Student: The target is a ParB/Sulfiredoxin domain-containing protein from Methylobacteriaceae.

Target sequence: MNADEIRLMSPLDLRPTEQIIPGRVRDVIAMIVTRQAWTQPICLERTTFAILDGHHRHAAAIQLGLGRVPVRILAYDDVALTSWRAEIRPTREDVLRRARAGELYPPKTTRHFFEAKASETFCLQALLW

Starting minibinder: NLIRFLLAMTPEQVKAFFAFIDSHAADDDLEAKVRAYIRENGLARLTRYFDPDFFERLRRLFQ

Here is the predicted structure of the unmutated complex.
Amino acid sequence: MNADEIRLMSPLDLRPTEQIIPGRVRDVIAMIVTRQAWTQPICLERTTFAILDGHHRHAAAIQLGLGRVPVRILAYDDVALTSWRAEIRPTREDVLRRARAGELYPPKTTRHFFEAKASETFCLQALLW
Amino acid sequence: NLIRFLLAMTPEQVKAFFAFIDSHAADDDLEAKVRAYIRENGLARLTRYFDPDFFERLRRLFQ
């Protein structure tokens, strides 16, 4: 599997690890629709397809009924993990366990850092199926 | 077909539509109000995108 390559995947195959904020999902939907484009891929861990970044974009895709979303697949060894919250110290193991079990952290819990990559723009029409 | 409905509008039309739905999302008669809205705003041709799940999906966007 080519790490770090942008791919198209069904949003149904992705595993969230954090709860979403409903108002923010609506803002993301409005932005995607008015641009008619998707620019920032959802970042996933390679073994579980756990969402490392892009929970609100994932929820937006589900609600819009998109058939595919752009994803960037990362090896967790290449990703730094810290926390937005003082009272929660997430670990890679717990993130992946939650992804598999469907047991979500509160919103804005995990904070992932990884090497930036030039983004590709996908016409929203290409993502309908 | 909700996404196709939204893509058939200009960005200005989408913003106005979302503002309208924000005002009416909890209304029992949302479907009737949306149909009146698109008729009043010259968008009547977009009713072709109203599939059986359209209004349920629309409500979910604003929950």
């Amino acid at each position: 599997m080519n790490a770090d390559e942008i791919r198209l995947m069904s949003p149904l195959d992705l595993r969230p690890t954090e709860q979403i904020i409903p108002g923010r999902v609506r803002d993301v939907i409005a932005m995607i629709v008015t641009r008619q484009a998707w620019t920032q891929p959802i970042c996933l861990e390679r073994t579980t397809f756990a969402i490392l970044d892009g929970h609100h974009r994932h929820a937006a895709a589900i609600q819009l009924g998109l058939g595919r979303v752009p994803v960037r697949i990362l090896a967790y060894d290449d990703v730094a993990l810290t926390s937005w919250r003082a009272e929660i110290r997430p670990t890679r193991e717990d993130v992946l366990r939650r992804a598999r079990a469907g047991e979500l952290y509160p919103p804005k819990t995990t904070r992932h850092f990884f090497e930036a990559k030039a983004s590709e723009t996908f016409c929203l029409q290409a993502l309908l199926w | 077909n909700l996404i196709r409905f939204l893509l058939a509008m200009t960005p200005e039309q989408v913003k106005a539509f979302f503002a309208f739905i924000d005002s009416h999302a909890a209304d029992d008669d949302l479907e009737a109000k949306v149909r009146a809205y698109i008729r009043e705003n010259g968008l009547a041709r977009l009713t072709r995108y109203f599939d059986p799940d359209f209004f349920e999906r629309l409500r979910r966007l604003f929950q």

All structures and effects on binding here are computed predictions rather than measurements.

What does the binder edit Leu6→Ile do?

Tutor: Leu6 sits in helix 1, with no contacts to assign because the starting binder cannot be placed reliably on the target. The edit is predicted to weaken binding. The mutant's placement is also uncertain, but isoleucine branches next to the backbone and may suit a helix less well. The starting design remains the baseline, meaning the best design so far.

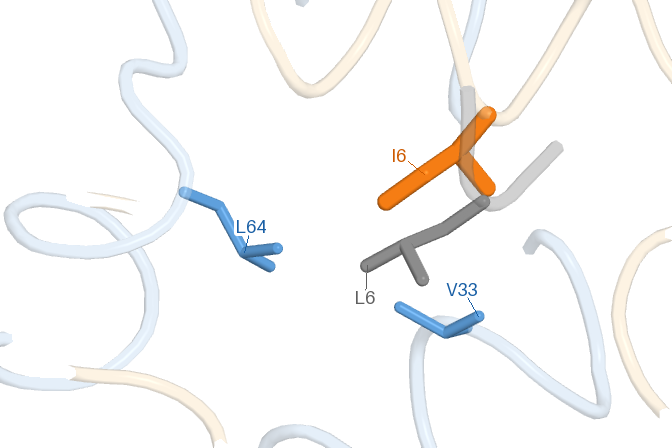
Leu6→Ile near target Val33 and Leu64, with the old side chain gray, the new one orange and target residues blue. Only one of the repeated predictions is pictured each time, with dashes for its possible hydrogen bonds; only those that persist from model to model count as bonds in the text.

Student: What about Arg4→Met, in the same helix?

Tutor: Arg4 likewise has no known partner. Expected affinity stays about the same. The methionine just grazes target Leu128, probably too lightly to matter, and the edit is not kept.

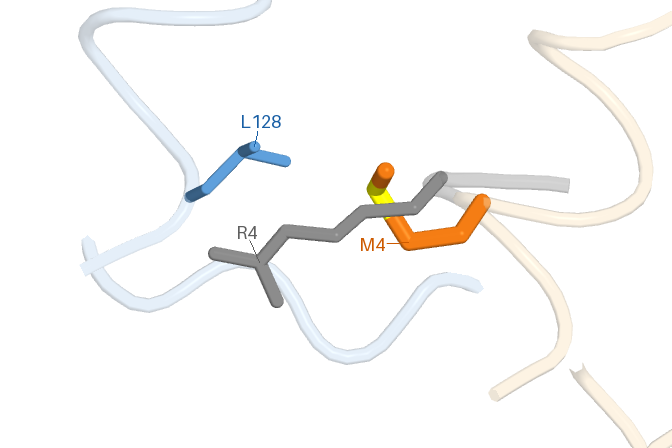
Arg4→Met beside target Leu128.

Student: And Ala16→Lys, in helix 2?

Tutor: Ala16's contacts are unknown too. The calculation is essentially indifferent to this edit. Adding a long, positively charged side chain leaves the binding mode unresolved, so the baseline stands.

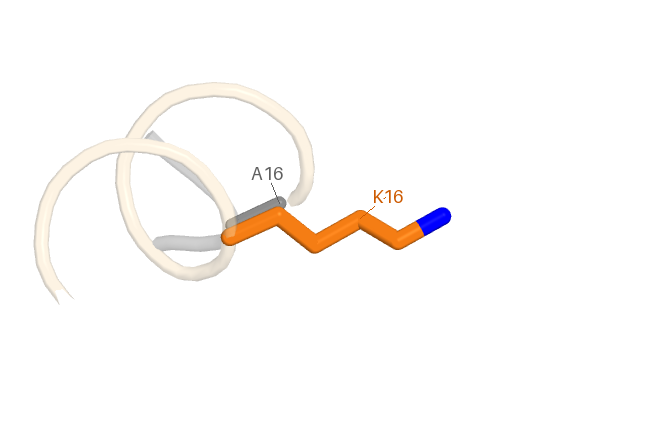
Ala16→Lys, with no target residue close enough to show.

Student: How does Val14→Phe fare?

Tutor: Val14 is a small branched residue in helix 2, again without assignable contacts. This mutant is expected to be a stronger binder. Phe14 rests against Ala30, Val33 and Thr34 on a target helix. The large ring plausibly covers a mostly nonpolar patch that valine is too short to reach. The mutant becomes the baseline.

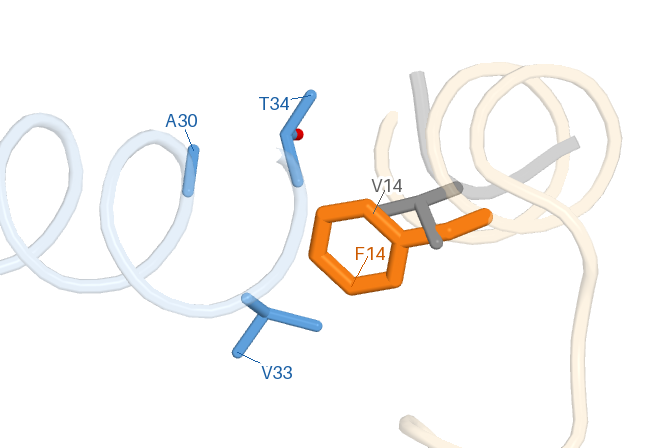
Val14→Phe with target Ala30, Val33 and Thr34.

Student: With Phe14 in place, what does Leu6→Ile do?

Tutor: In this baseline, Leu6 touches target Val33. The edit is again disfavored by the calculation, and the binder loses its well-defined position. Since the two side chains are equal in size and both hydrophobic, shape or helix preference is the likely cause. Leu6 stays.

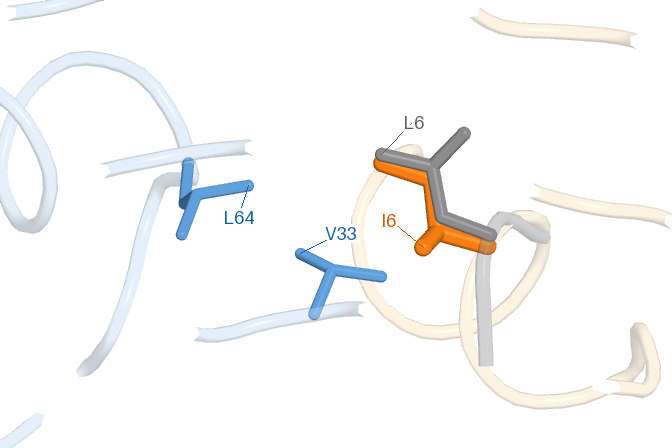
Leu6→Ile alongside target Val33 and Leu64.

Student: What happens when Phe18→His and Ala32→Glu come together?

Tutor: Phe18, in helix 2, contacts target Ala30, while Ala32, in helix 3, has no consistent target partner. The pair is predicted to weaken binding sharply and is dropped. No dependable bound arrangement remains. A smaller, more polar ring at position 18 could spoil hydrophobic packing, but the glutamate could also disturb the binder, and their effects cannot be separated.

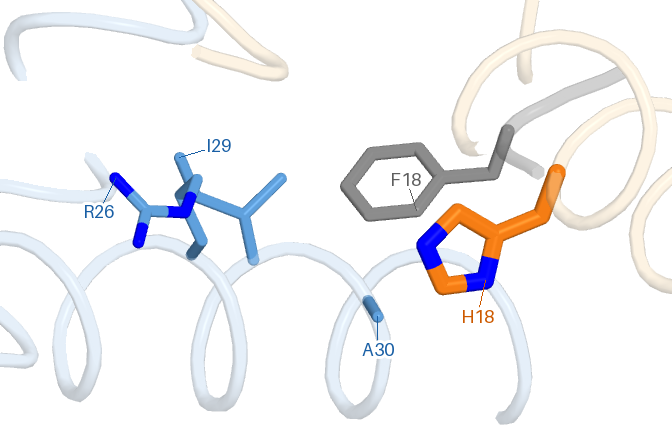
Phe18→His with target Arg26, Ile29 and Ala30.

Student: What about Ala26→Gly in the binder?

Tutor: Ala26 lies in a loop and makes no lasting contact with the target. Predicted binding is roughly unchanged. Glycine makes none either, and although binder Leu61 now meets target Ile29, that brings no clear benefit. The baseline keeps alanine.

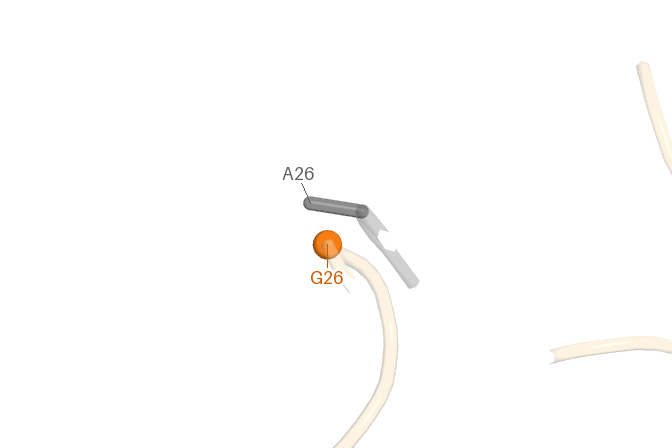
Ala26→Gly, with no target residue within drawing range.

Student: How does Leu7→Val turn out?

Tutor: Leu7 reaches from helix 1 to target Gln36, Leu124 and Gln125. Valine is expected to reduce affinity, so it is not adopted. The complex becomes uncertain, perhaps because a shorter side chain, branched near the backbone, cannot span those residues.

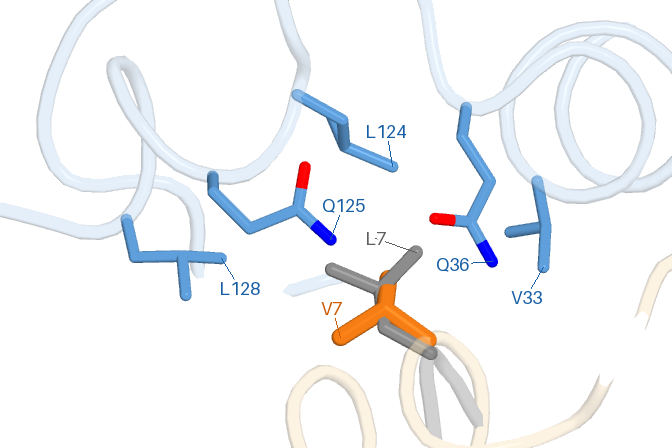
Leu7→Val amid target Val33, Gln36, Leu124, Gln125 and Leu128.

Student: And Leu7→Met?

Tutor: It replaces the same leucine, with the same partners, and is predicted to strengthen binding. Met7 preserves the packing against target Gln36, Leu124 and Gln125 and adds a backbone hydrogen bond to Gln36. Its longer, unbranched chain may let the helix settle into a position that allows this bond. Together with the valine result, that suggests reach and flexibility matter here. Met7 joins Phe14 in the baseline.

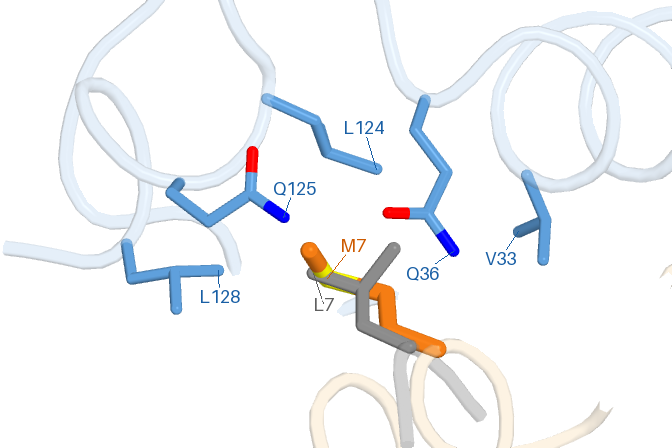
Leu7→Met amid target Val33, Gln36, Leu124, Gln125 and Leu128.

Student: What does Ala25→Gly do?

Tutor: Ala25 is a loop residue with no regular target contact. The mutant is expected to be a much weaker binder, and it cannot be positioned with confidence. Direct contacts do not explain this, though glycine might loosen the loop that follows helix 2. Ala25 is retained.

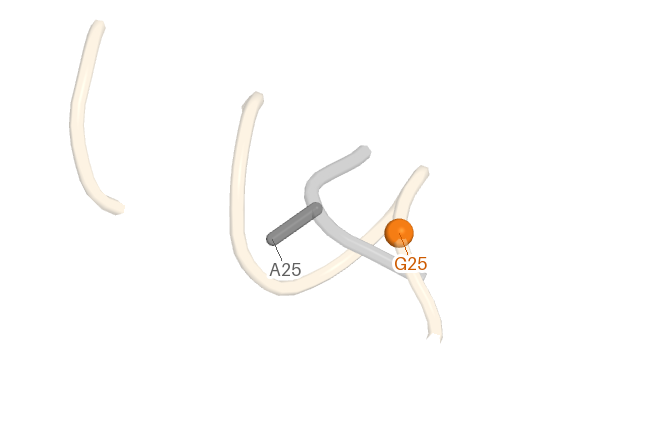
Ala25→Gly, with no target residue near enough to appear.

Student: What about Leu46→Lys?

Tutor: Leu46, in helix 4, does not steadily engage the target. The calculation disfavors the edit, leaving the baseline as it is. Lysine finds no target partner either, so any explanation is indirect: a charge in place of a hydrophobic side chain may upset the binder's own packing.

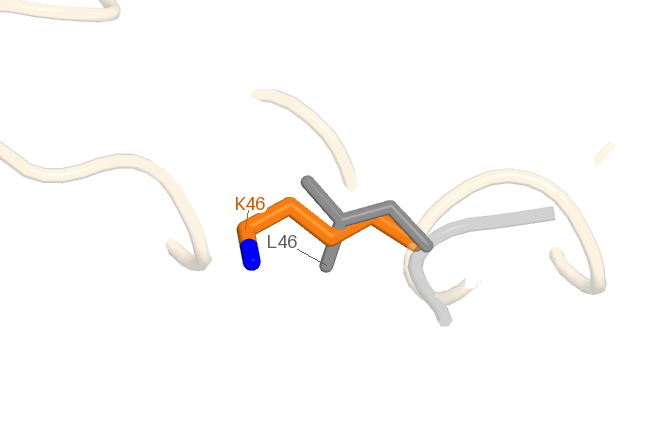
Leu46→Lys, with no target residue in the immediate vicinity.

Student: Suppose Met7→Leu is combined with Ser23→Arg?

Tutor: Met7 has its backbone hydrogen bond to target Gln36 and lies against Gln36, Leu124 and Gln125. Ser23, in helix 2, has no stable target contact. Together the edits are expected to reduce affinity, and neither is kept. Leucine holds the packing but loses the hydrogen bond, while Arg23 gains no partner. That agrees with the earlier preference for methionine, although the arginine may contribute.

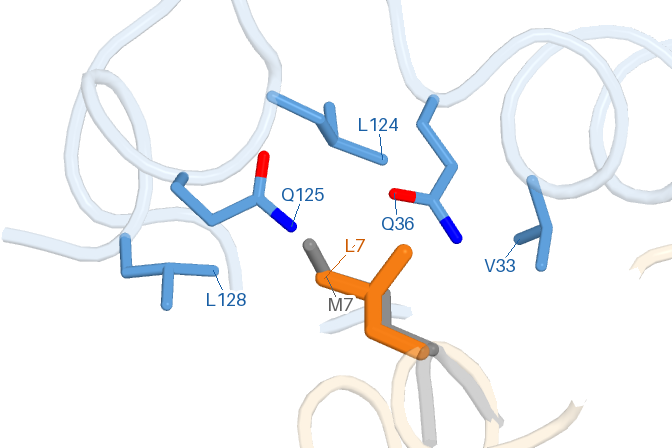
Met7→Leu with target Val33, Gln36, Leu124, Gln125 and Leu128.

Student: How does Leu61→Phe fare?

Tutor: Leu61, in helix 5, sits against target Ile29 and Gln63. Phenylalanine is strongly disfavored by the calculation. The binder no longer has a trustworthy placement, which suggests that this spot cannot accommodate a bulky, rigid ring. The baseline is unchanged.

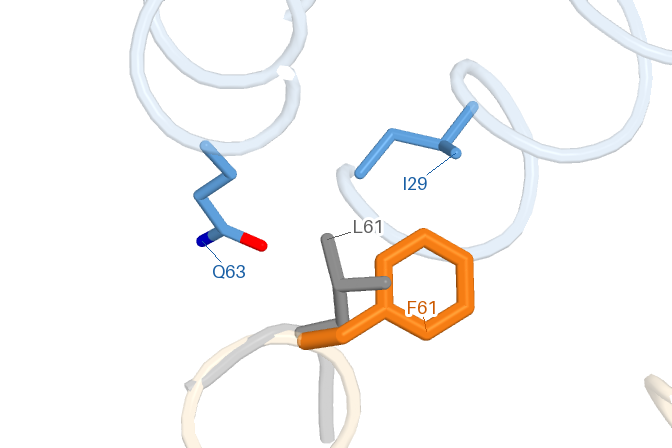
Leu61→Phe beside target Ile29 and Gln63.

Student: What about Asp22→Glu?

Tutor: Asp22, in helix 2, forms a salt bridge with target Arg26. The edit is expected to enhance affinity and is carried forward. Glu22 keeps the negative charge but has no persistent target contact, while binder Arg57 gains a hydrogen bond to the backbone of target Ile62. The benefit may come from a small shift in how the binder sits, since the contacts at position 22 do not account for it.

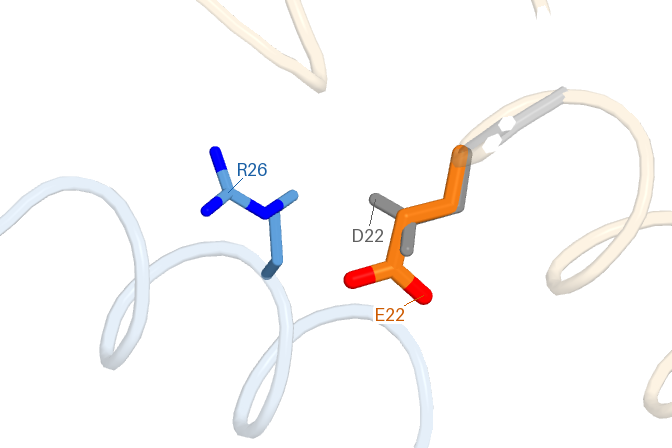
Asp22→Glu near target Arg26.

Student: And its neighbor, Ile21→Ala?

Tutor: Ile21, also in helix 2, has no sustained contact with the target. This mutant is favored by the calculation and becomes the baseline. Ala21 has no such contact either, but Glu22 now forms a salt bridge with target Arg26. Removing bulk next door may let the helix adjust so that the opposite charges meet.

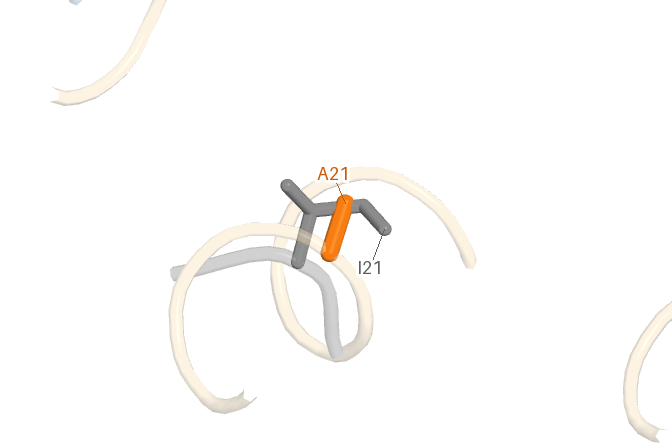
Ile21→Ala, with no target residue close enough to draw.

Student: What comes of Asn1→Ser together with Leu61→Ile?

Tutor: Asn1, at the binder's amino terminus, has no regular target partner, and Leu61 touches target Gln63 in this baseline. The pair is predicted to strengthen binding, so both edits are kept. Ser1 remains unengaged, whereas Ile61 nestles against target Arg26 and Ile29, and binder Glu22 also packs against Arg26. A compact aliphatic group may fit where phenylalanine apparently does not, but no mutant isolates either edit's share.

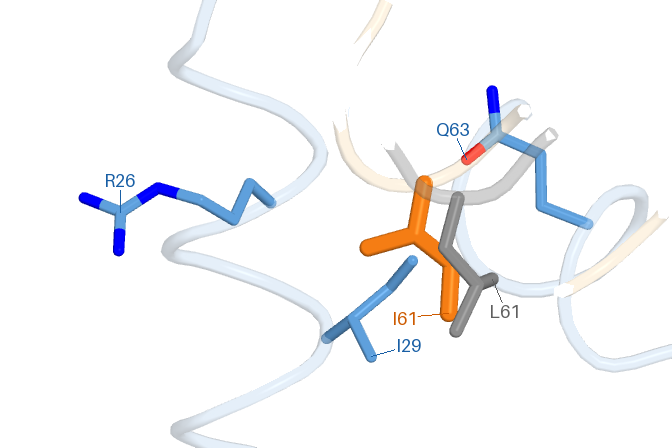
Leu61→Ile with target Arg26, Ile29 and Gln63.

Student: What does Lys15→Pro do?

Tutor: Lys15, in helix 2, lacks a consistent target contact. Expected affinity hardly moves, and lysine stays in the baseline. Proline adds no contact. It often disrupts helices, but may be tolerated here because it lies early in this one.

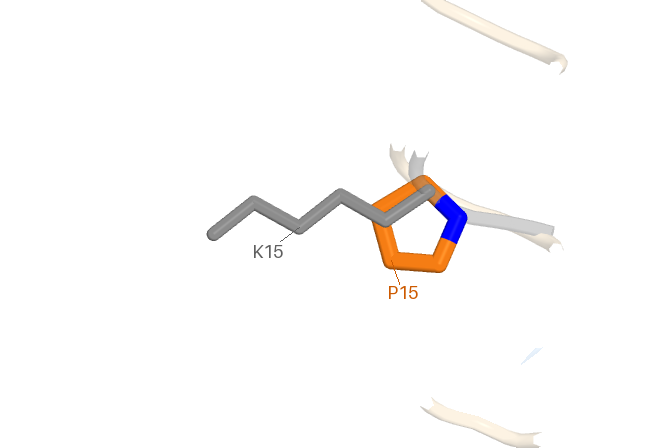
Lys15→Pro, with no target residue close enough to include.

Student: How does Ala25→Gly behave in the present baseline?

Tutor: Ala25 still has no steady partner on the target. Once more, the edit is predicted to weaken binding greatly and is discarded. The bound arrangement again becomes uncertain. Seeing this in two backgrounds supports the inference that alanine helps hold the loop in shape.

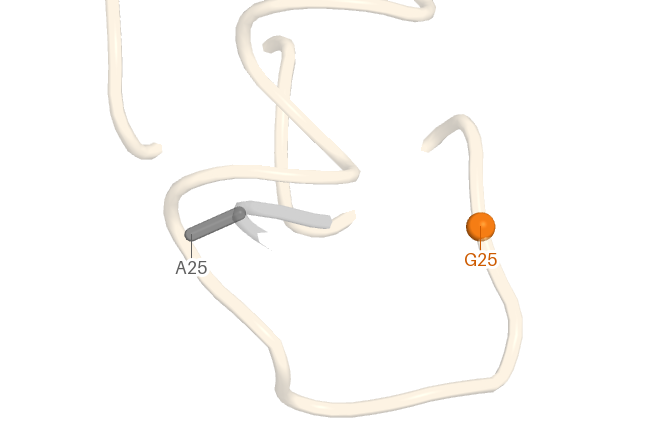
Ala25→Gly laid onto the earlier design's pose, with no target residue close enough to show.

Student: Which design comes out best overall?

Tutor: It carries Asn1→Ser, Leu7→Met, Val14→Phe, Ile21→Ala, Asp22→Glu and Leu61→Ile. It is expected to be a far stronger binder than the starting design, and its interface is predicted with confidence.

Final sequence: SLIRFLMAMTPEQFKAFFAFAESHAADDDLEAKVRAYIRENGLARLTRYFDPDFFERLRRIFQ

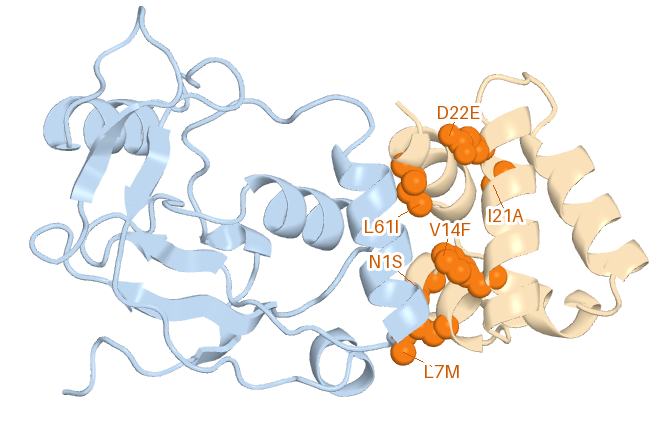
The whole final complex, with the target pale blue, the binder pale orange and side chains that differ from the start as orange spheres.

Student: So what does this target want from a binder?

Tutor: The predictions favor a hydrophobic face with well-matched shapes, supported by polar contacts. In helix 2, that means aromatic rings: Phe14 on target Ala30 and Val33, and Phe18 on target Arg26, Ile29 and Ala30, although Phe18 is changed only as part of a pair.

In helix 1, they favor leucine at position 6 against target Val33, and a long, flexible methionine at 7, which reaches target Gln36, Leu124, Gln125 and Leu128 and makes a backbone hydrogen bond to Gln36. Binder Ile3, never varied, extends that surface to target Leu64, Leu66 and Leu128, and binder Arg4 also leans on Leu128.

Around target Arg26, the favored design places glutamate at 22 for a salt bridge, a small alanine beside it at 21, and an aliphatic side chain at 61 that also meets target Ile29. Binder Phe62 rests on Arg26 too, and binder Arg57 hydrogen-bonds to the backbone of target Ile62 and Gln63, though neither is tested by an edit.

The predictions argue against isoleucine at 6, valine at 7, phenylalanine at 61, and histidine at 18 combined with glutamate at 32. They also disfavor glycine at 25 and lysine at 46, which suggests that residues supporting the binder's own shape matter even without steadily touching the target.